# A minibinder against kinesin light chain

The binder covers a mostly helical surface near the start of the target chain, where aromatic and aliphatic side chains lie among charged and polar ones. The target is kinesin light chain from Adineta, possibly a single domain of it.

Target sequence: MSDYPKALSYFEKALVIRQQSLPSNHPDLGASYNNIGNVYREMRDYPKALLSHESALAIQEQSLPSNHPNLGSTYNNIGLVYDSMGDYLKALSYYEKDLATGQQSLPFNHPDLYTSYNNIGAVYENMGNYSKAHSFYERAVQNGQQSLSSNHPTLQKLRKNLEDIKKKL

The 78-residue starting binder: SLNLPAFDRRSREEKERLIAFFRGAHEFLRRRREFYERLYRESGRKNPVYKRWLEKLREYEREAARDLRELEERFRAS

This is the structural model for those sequences.
Amino acid sequence: MSDYPKALSYFEKALVIRQQSLPSNHPDLGASYNNIGNVYREMRDYPKALLSHESALAIQEQSLPSNHPNLGSTYNNIGLVYDSMGDYLKALSYYEKDLATGQQSLPFNHPDLYTSYNNIGAVYENMGNYSKAHSFYERAVQNGQQSLSSNHPTLQKLRKNLEDIKKKL
Amino acid sequence: SLNLPAFDRRSREEKERLIAFFRGAHEFLRRRREFYERLYRESGRKNPVYKRWLEKLREYEREAARDLRELEERFRAS
Repeated sequence: MSDYPKALSYFEKALVIRQQSLPSNHPDLGASYNNIGNVYREMRDYPKALLSHESALAIQEQSLPSNHPNLGSTYNNIGLVYDSMGDYLKALSYYEKDLATGQQSLPFNHPDLYTSYNNIGAVYENMGNYSKAHSFYERAVQNGQQSLSSNHPTLQKLRKNLEDIKKKL
Repeated sequence: SLNLPAFDRRSREEKERLIAFFRGAHEFLRRRREFYERLYRESGRKNPVYKRWLEKLREYEREAARDLRELEERFRAS
């Protein structure tokens, strides 16, 4: 048995204390729910992961503008859950919401954009659409090169994804 | 207590993800402790609810830091 339940317990302890001292729509509660959802996803408890992230989303939609980066981050987290479940159409829908949020509010070369492009590319790859996967991995590398040093581990990973998909074309 | 045998059997990437979760949890507890230290101080150190929450947060933060340090040490030794 892994220690994910123990990590979860620390996030839950922090959540209980935050609930005693913060309004129900406070953004810090959204962050707590997102962390809990991410742990449930690693434990493969997808119903609880979705419930947690949807609680974060409900708080953030009430308290944040529609283009806020934290809202995009929550969309990305929901996309990751559906991706892990193999529901690629729903994963893509949420990753595209994340991307749209970032494109409205972030510079073209902002690092959050390469995460969105990479996740969309990975979904198309899993669906067997290698042409679209290649296009999105290419955008991820282009964006990452503008925001990361040339030897940054993240950029190397983005480049590896691009090189790997080229072999499948 | 940590399940170190299960941790040892994980891939490098799985170990890194688990450590990242413990690091995040520790950081969350630390930020909350700092927040309540300020609130308690601003109350003139007289609010018993803030004092109790602060004591709980200090305990949880120490426990999370200990767990994180043990996982990090084990990861570096492997």

Every structure and outcome here is a computational prediction, and none comes from an experiment. Each variant is built on the working design, the best one so far, and compared with it.

## D67K

Q: What does D67K, a charge reversal in binder helix 3, do?

A: It is predicted to impair binding. Asp67 forms a salt bridge with target Lys6 and a hydrogen bond with target Tyr10. The variant cannot be placed reliably, plausibly because lysine sets like charges face to face. Asp67 stays.

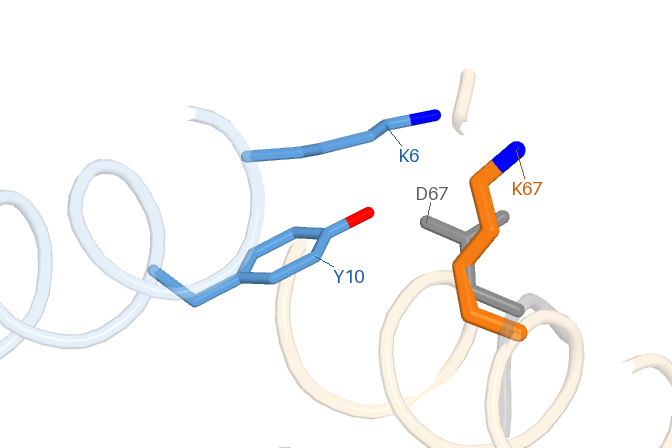
D67K laid onto the earlier pose near target Lys6 and Tyr10, with the old side chain gray, the new one orange and target residues blue. In every panel, a dashed line is a polar contact in that particular model; the description keeps to bonds found in a majority of the models.

## G24A

Q: How does G24A, in binder helix 2, fare?

A: The change is computed to be favorable. Glycine and alanine both only graze target Phe11, and nearby contacts shift modestly. Alanine's greater preference for helices may explain the gain. Ala24 joins the working design.

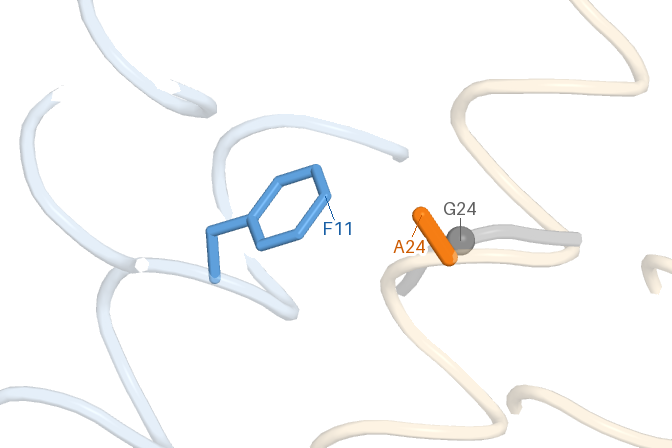
G24A beside target Phe11.

## R32D

Q: What follows from R32D, a charge reversal in helix 2?

A: It is predicted to improve binding greatly. Arg32 has a salt bridge with target Asp28 but lies against the like-charged target Arg18. Aspartate pairs with Arg18 instead, so turning that repulsion into attraction likely outweighs the lost bridge. Asp32 is carried forward.

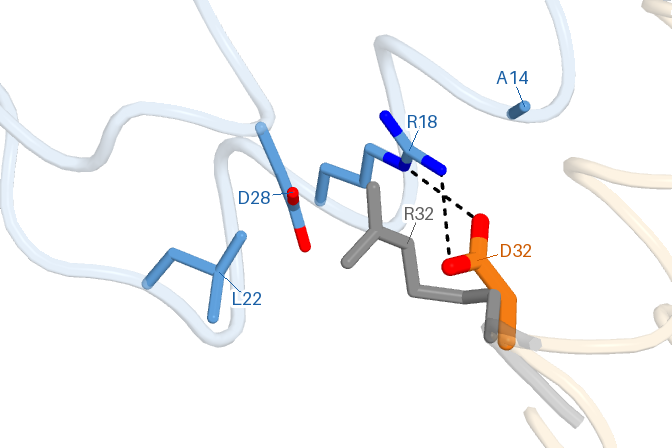
R32D with target Ala14, Arg18, Leu22 and Asp28.

## R10M, F28H and K56L

Q: What happens with R10M in a loop, F28H in helix 2 and K56L in helix 3?

A: Together they are computed to be favorable. His28 trades phenylalanine's broad contact with target Phe11, Arg18, Ala31, Ser32 and Asn35 for a hydrogen bond to Arg18. Binder Arg10 and Lys56 have no lasting contacts, whereas Met10 brushes target Tyr4 and Leu56 rests against the nonpolar target Ile17.

Binder Asp32 keeps its salt bridge, though it packs less against target Arg18 and now sits near target Asp28. No single change can take the credit, and all three enter the working design.

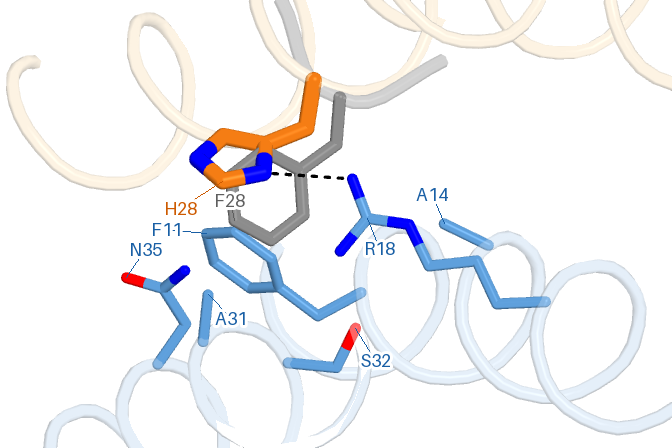
F28H with target Phe11, Ala14, Arg18, Ala31, Ser32 and Asn35.

## A25H

Q: What is the effect of A25H, in helix 2?

A: A large impairment of binding is predicted. Ala25 sits against target Phe11, and with histidine no dependable pose emerges. The site probably lacks room for a larger, more polar side chain. Ala25 remains.

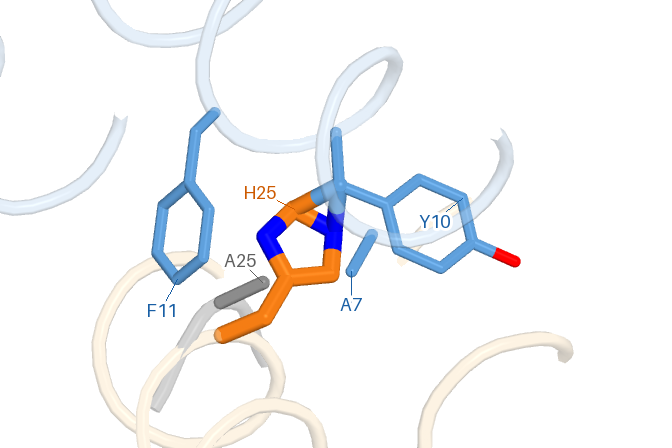
A25H with target Ala7, Tyr10 and Phe11.

## W53F

Q: Does W53F, a smaller ring in helix 3, make a difference?

A: Predicted binding is essentially unchanged. Trp53 touches target Ile17, Gln20 and Ser21 and hydrogen-bonds to Gln20. Phenylalanine loses that bond and the Ser21 contact, which suggests neither is essential. The working design keeps Trp53.

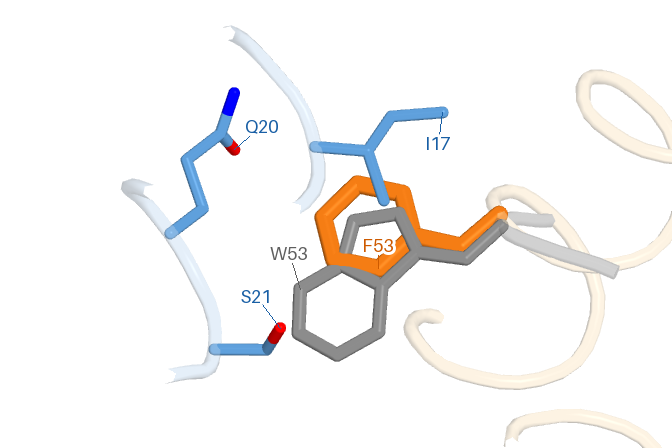
W53F with target Ile17, Gln20 and Ser21.

## W53Q

Q: And W53Q, a polar side chain at the same position?

A: This is computed to be neutral. Glutamine gives up tryptophan's packing against target Gln20 and Ser21, but still touches Ile17 and hydrogen-bonds to Gln20. All three side chains reach Ile17, so a ring seems optional. Trp53 stays.

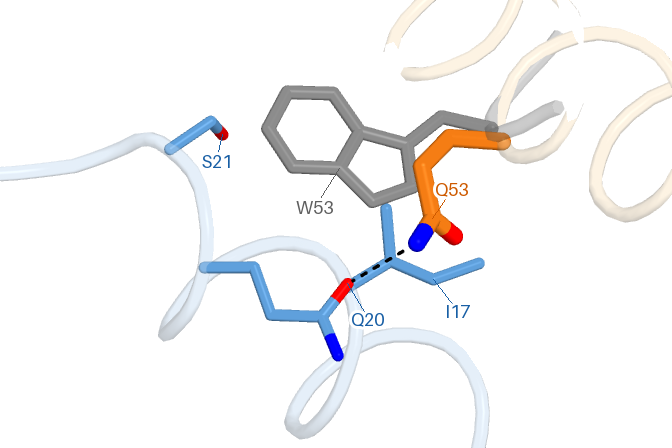
W53Q with target Ile17, Gln20 and Ser21.

## A25N, D32S and L57D

Q: How do A25N and D32S in helix 2 fare alongside L57D in helix 3?

A: The combination is computed to be strongly unfavorable. With no reliable pose, only the old contacts guide us. Asparagine may crowd target Phe11, serine cannot form the salt bridge to target Arg18, and aspartate puts a charge where leucine meets target Ile17. Their effects cannot be separated, and none is kept.

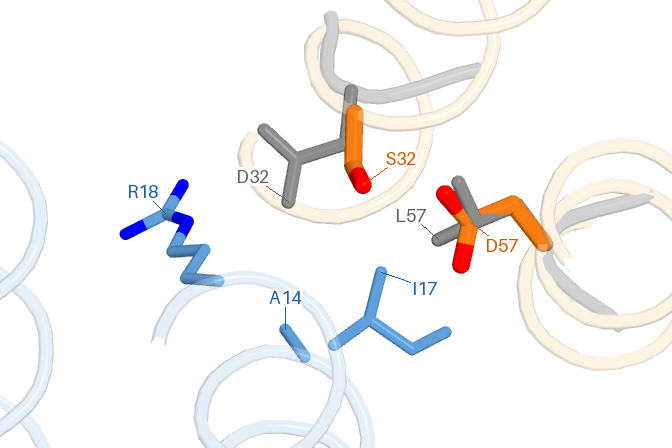
D32S and L57D laid onto the earlier pose, with target Ala14, Ile17 and Arg18.

## L2Y

Q: What does L2Y do in the binder's opening loop?

A: It is predicted to impair binding severely. Leu2 lies against target Asp3, which tyrosine hardly reaches. Binder Asn3 loses its hydrogen bonds to target Met1 and Asp3, and binder Asp67 packs less against target Lys6. The bulkier ring may unseat the loop. Leu2 is retained.

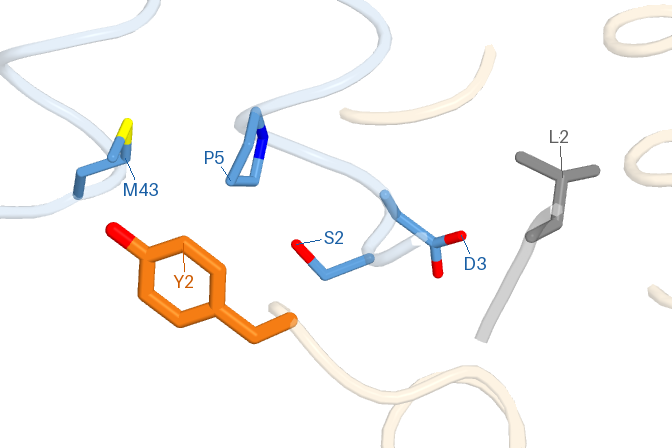
L2Y, with the old binder laid onto the new pose, near target Ser2, Asp3, Pro5 and Met43.

## F22W

Q: What comes of F22W, a larger ring in helix 2?

A: The computed effect is highly unfavorable. Phe22 nestles among target Asp3, Lys6, Ala7 and Tyr10, and tryptophan keeps all but Asp3. Binder Tyr60 shifts from target Ile17 to Tyr10, and binder Leu29 loses target Ala14. Despite a new hydrogen bond from binder Glu63 to Tyr10, the extra bulk seems to disturb the fit of both helices. Phe22 stays.

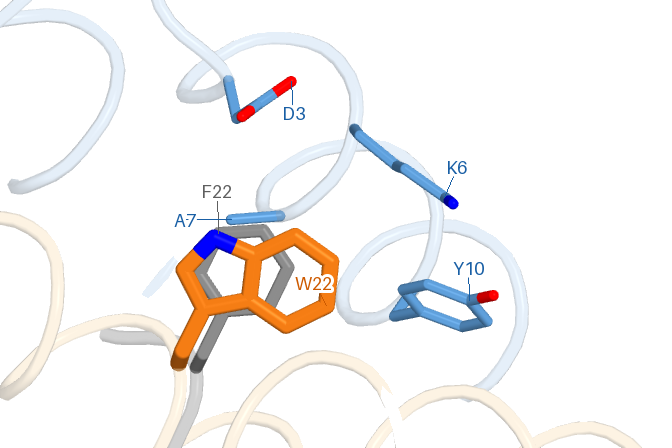
F22W with target Asp3, Lys6, Ala7 and Tyr10.

## A64V

Q: How does A64V, in helix 3, compare?

A: It leaves predicted binding about the same. Both side chains lie against target Tyr10, so there is apparently room for valine but little to gain from it. Ala64 remains.

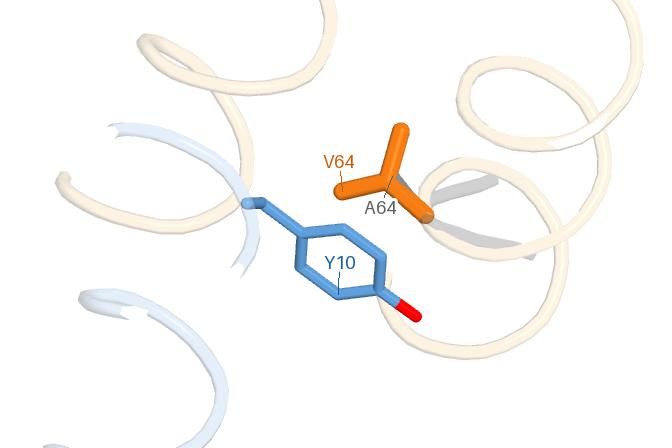
A64V beside target Tyr10.

## L18M

Q: What about L18M, in helix 2?

A: The computed effect is negligible. Methionine, like leucine, meets target Asp3 and Tyr4, though helix 3 loses some packing against target Ile17 and Tyr10. Either nonpolar chain seems to serve, and the working design keeps Leu18.

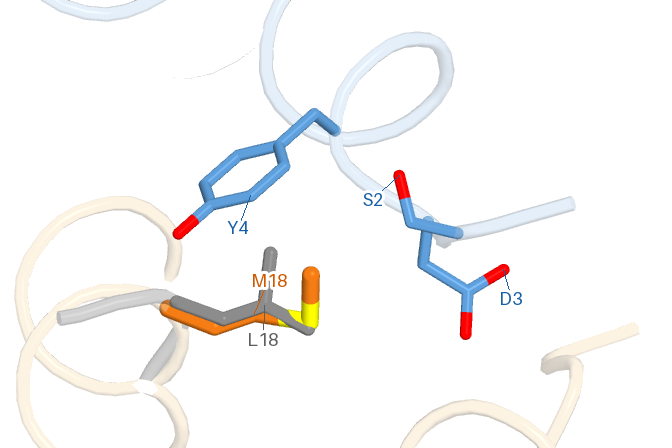
L18M with target Ser2, Asp3 and Tyr4.

## M10W

Q: What results from M10W, in the loop before helix 2?

A: The change is predicted to impair binding. Met10 skims target Tyr4, whereas tryptophan settles against target Ser2. Binder Pro5 gains contact with target Met1, but binder Asn3 loses its hydrogen bond there, and binder Leu18 and Phe22 lose target Asp3. The new contacts may come at the expense of better ones. Met10 stays.

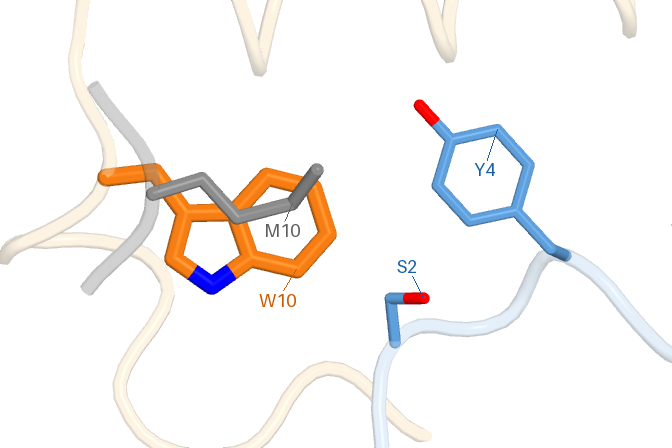
M10W with target Ser2 and Tyr4.

## R17Q

Q: What happens when R17Q removes a charge from helix 2?

A: No appreciable change in binding is predicted. Arg17 forms a salt bridge with target Glu42, while glutamine simply leans against it. The bridge seems to contribute little, perhaps because water competes for these charges. Arg17 is retained.

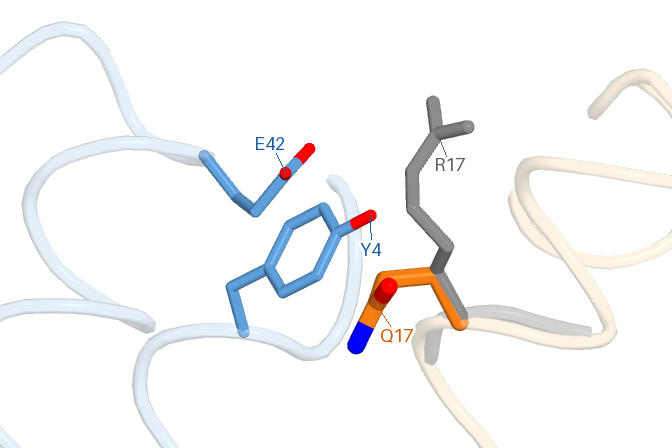
R17Q with target Tyr4 and Glu42.

## F22K, Y60K and D67N

Q: What do F22K in helix 2 and Y60K and D67N in helix 3 do together?

A: They are predicted to impair binding greatly. The variant has no trustworthy pose. Lysines replace the rings that meet target Lys6 and Tyr10 (binder Phe22) and target Lys13 and Ile17 (binder Tyr60), while Asn67 cannot form the salt bridge to Lys6. Lost packing and charge repulsion are plausible causes, but no one change can be blamed. None is adopted.

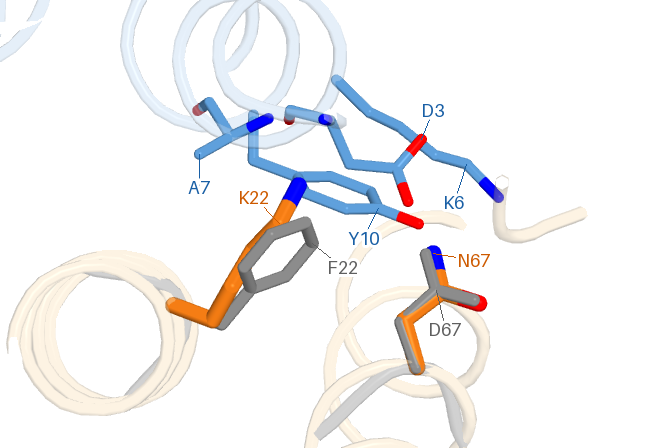
F22K and D67N laid onto the earlier pose, with target Asp3, Lys6, Ala7 and Tyr10.

## F22M, E63I and D67Y

Q: How does F22M in helix 2 fare with E63I and D67Y in helix 3?

A: This set is computed to be very unfavorable. All three original residues touch target Tyr10, Glu63 and Asp67 also hydrogen-bond to it, and Asp67 pairs with target Lys6. The variant's placement is uncertain. Reshaping this whole cluster may be the cause, though the individual effects are unknown. The working design stands.

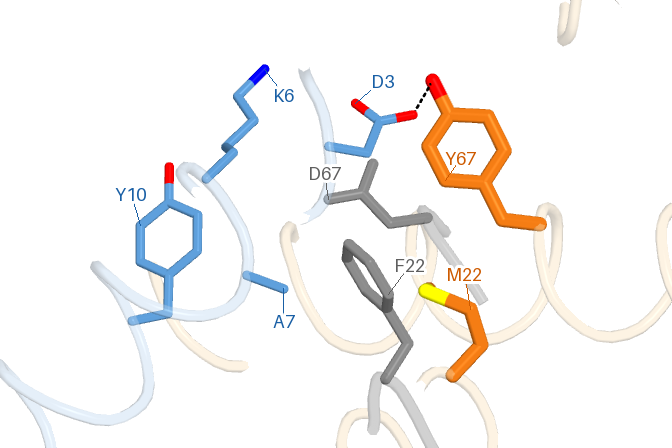
F22M and D67Y with target Asp3, Lys6, Ala7 and Tyr10.

## A6H

Q: What does A6H do in binder helix 1?

A: It is computed to be roughly neutral. Alanine only brushes target Met1 and Ser2, and histidine meets them more fully, while binder Tyr60 loses target Ile17. The added contact brings no evident net gain, so Ala6 stays.

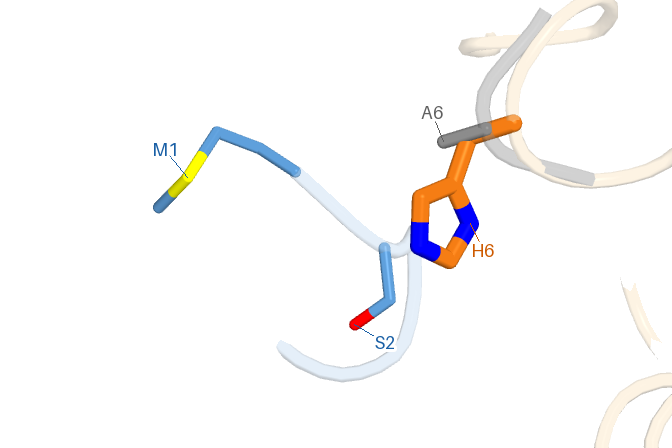
A6H with target Met1 and Ser2.

## The final design

The best design carries R10M, G24A, F28H, R32D and K56L. It is predicted to bind far better than the start, with a confidently modelled interface.

Final sequence: SLNLPAFDRMSREEKERLIAFFRAAHEHLRRDREFYERLYRESGRKNPVYKRWLELLREYEREAARDLRELEERFRAS

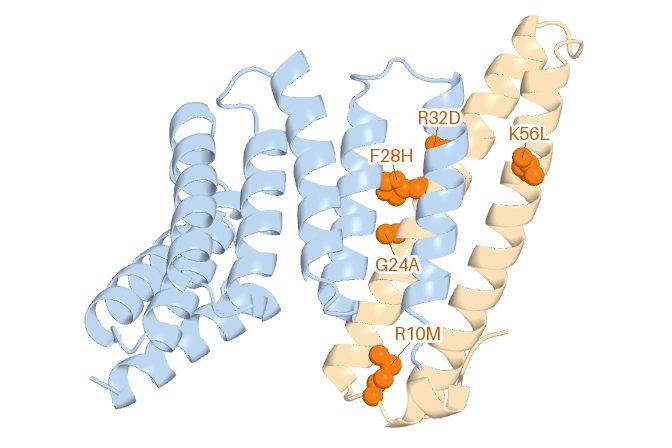
The whole final complex, with the target pale blue, the binder pale orange and side chains that differ from the start as orange spheres.

## What this target wants

The predictions favor closely fitted nonpolar side chains along target Tyr10, Phe11 and Ile17. On the binder, that means phenylalanine at 22 and alanine at 24 and 25. Binder Phe21, Leu29, Tyr36, Leu56, Leu57 and Tyr60 extend the contact, though none is tested alone.

They also favor acidic side chains at binder positions 32 and 67, facing target Arg18 and Lys6. Binder His28 hydrogen-bonds to Arg18, but its separate value is unknown. At the target's N-terminus, the models favor keeping binder Leu2 and the hydrogen bonds of binder Asn3.

Binder positions 6, 17, 18, 53 and 64 tolerate the replacements tried, with no predicted gain. The predictions argue against positive charge at binder positions 32 and 67, bulky rings at 2 and 10, and enlarging the side chains at 22 and 25.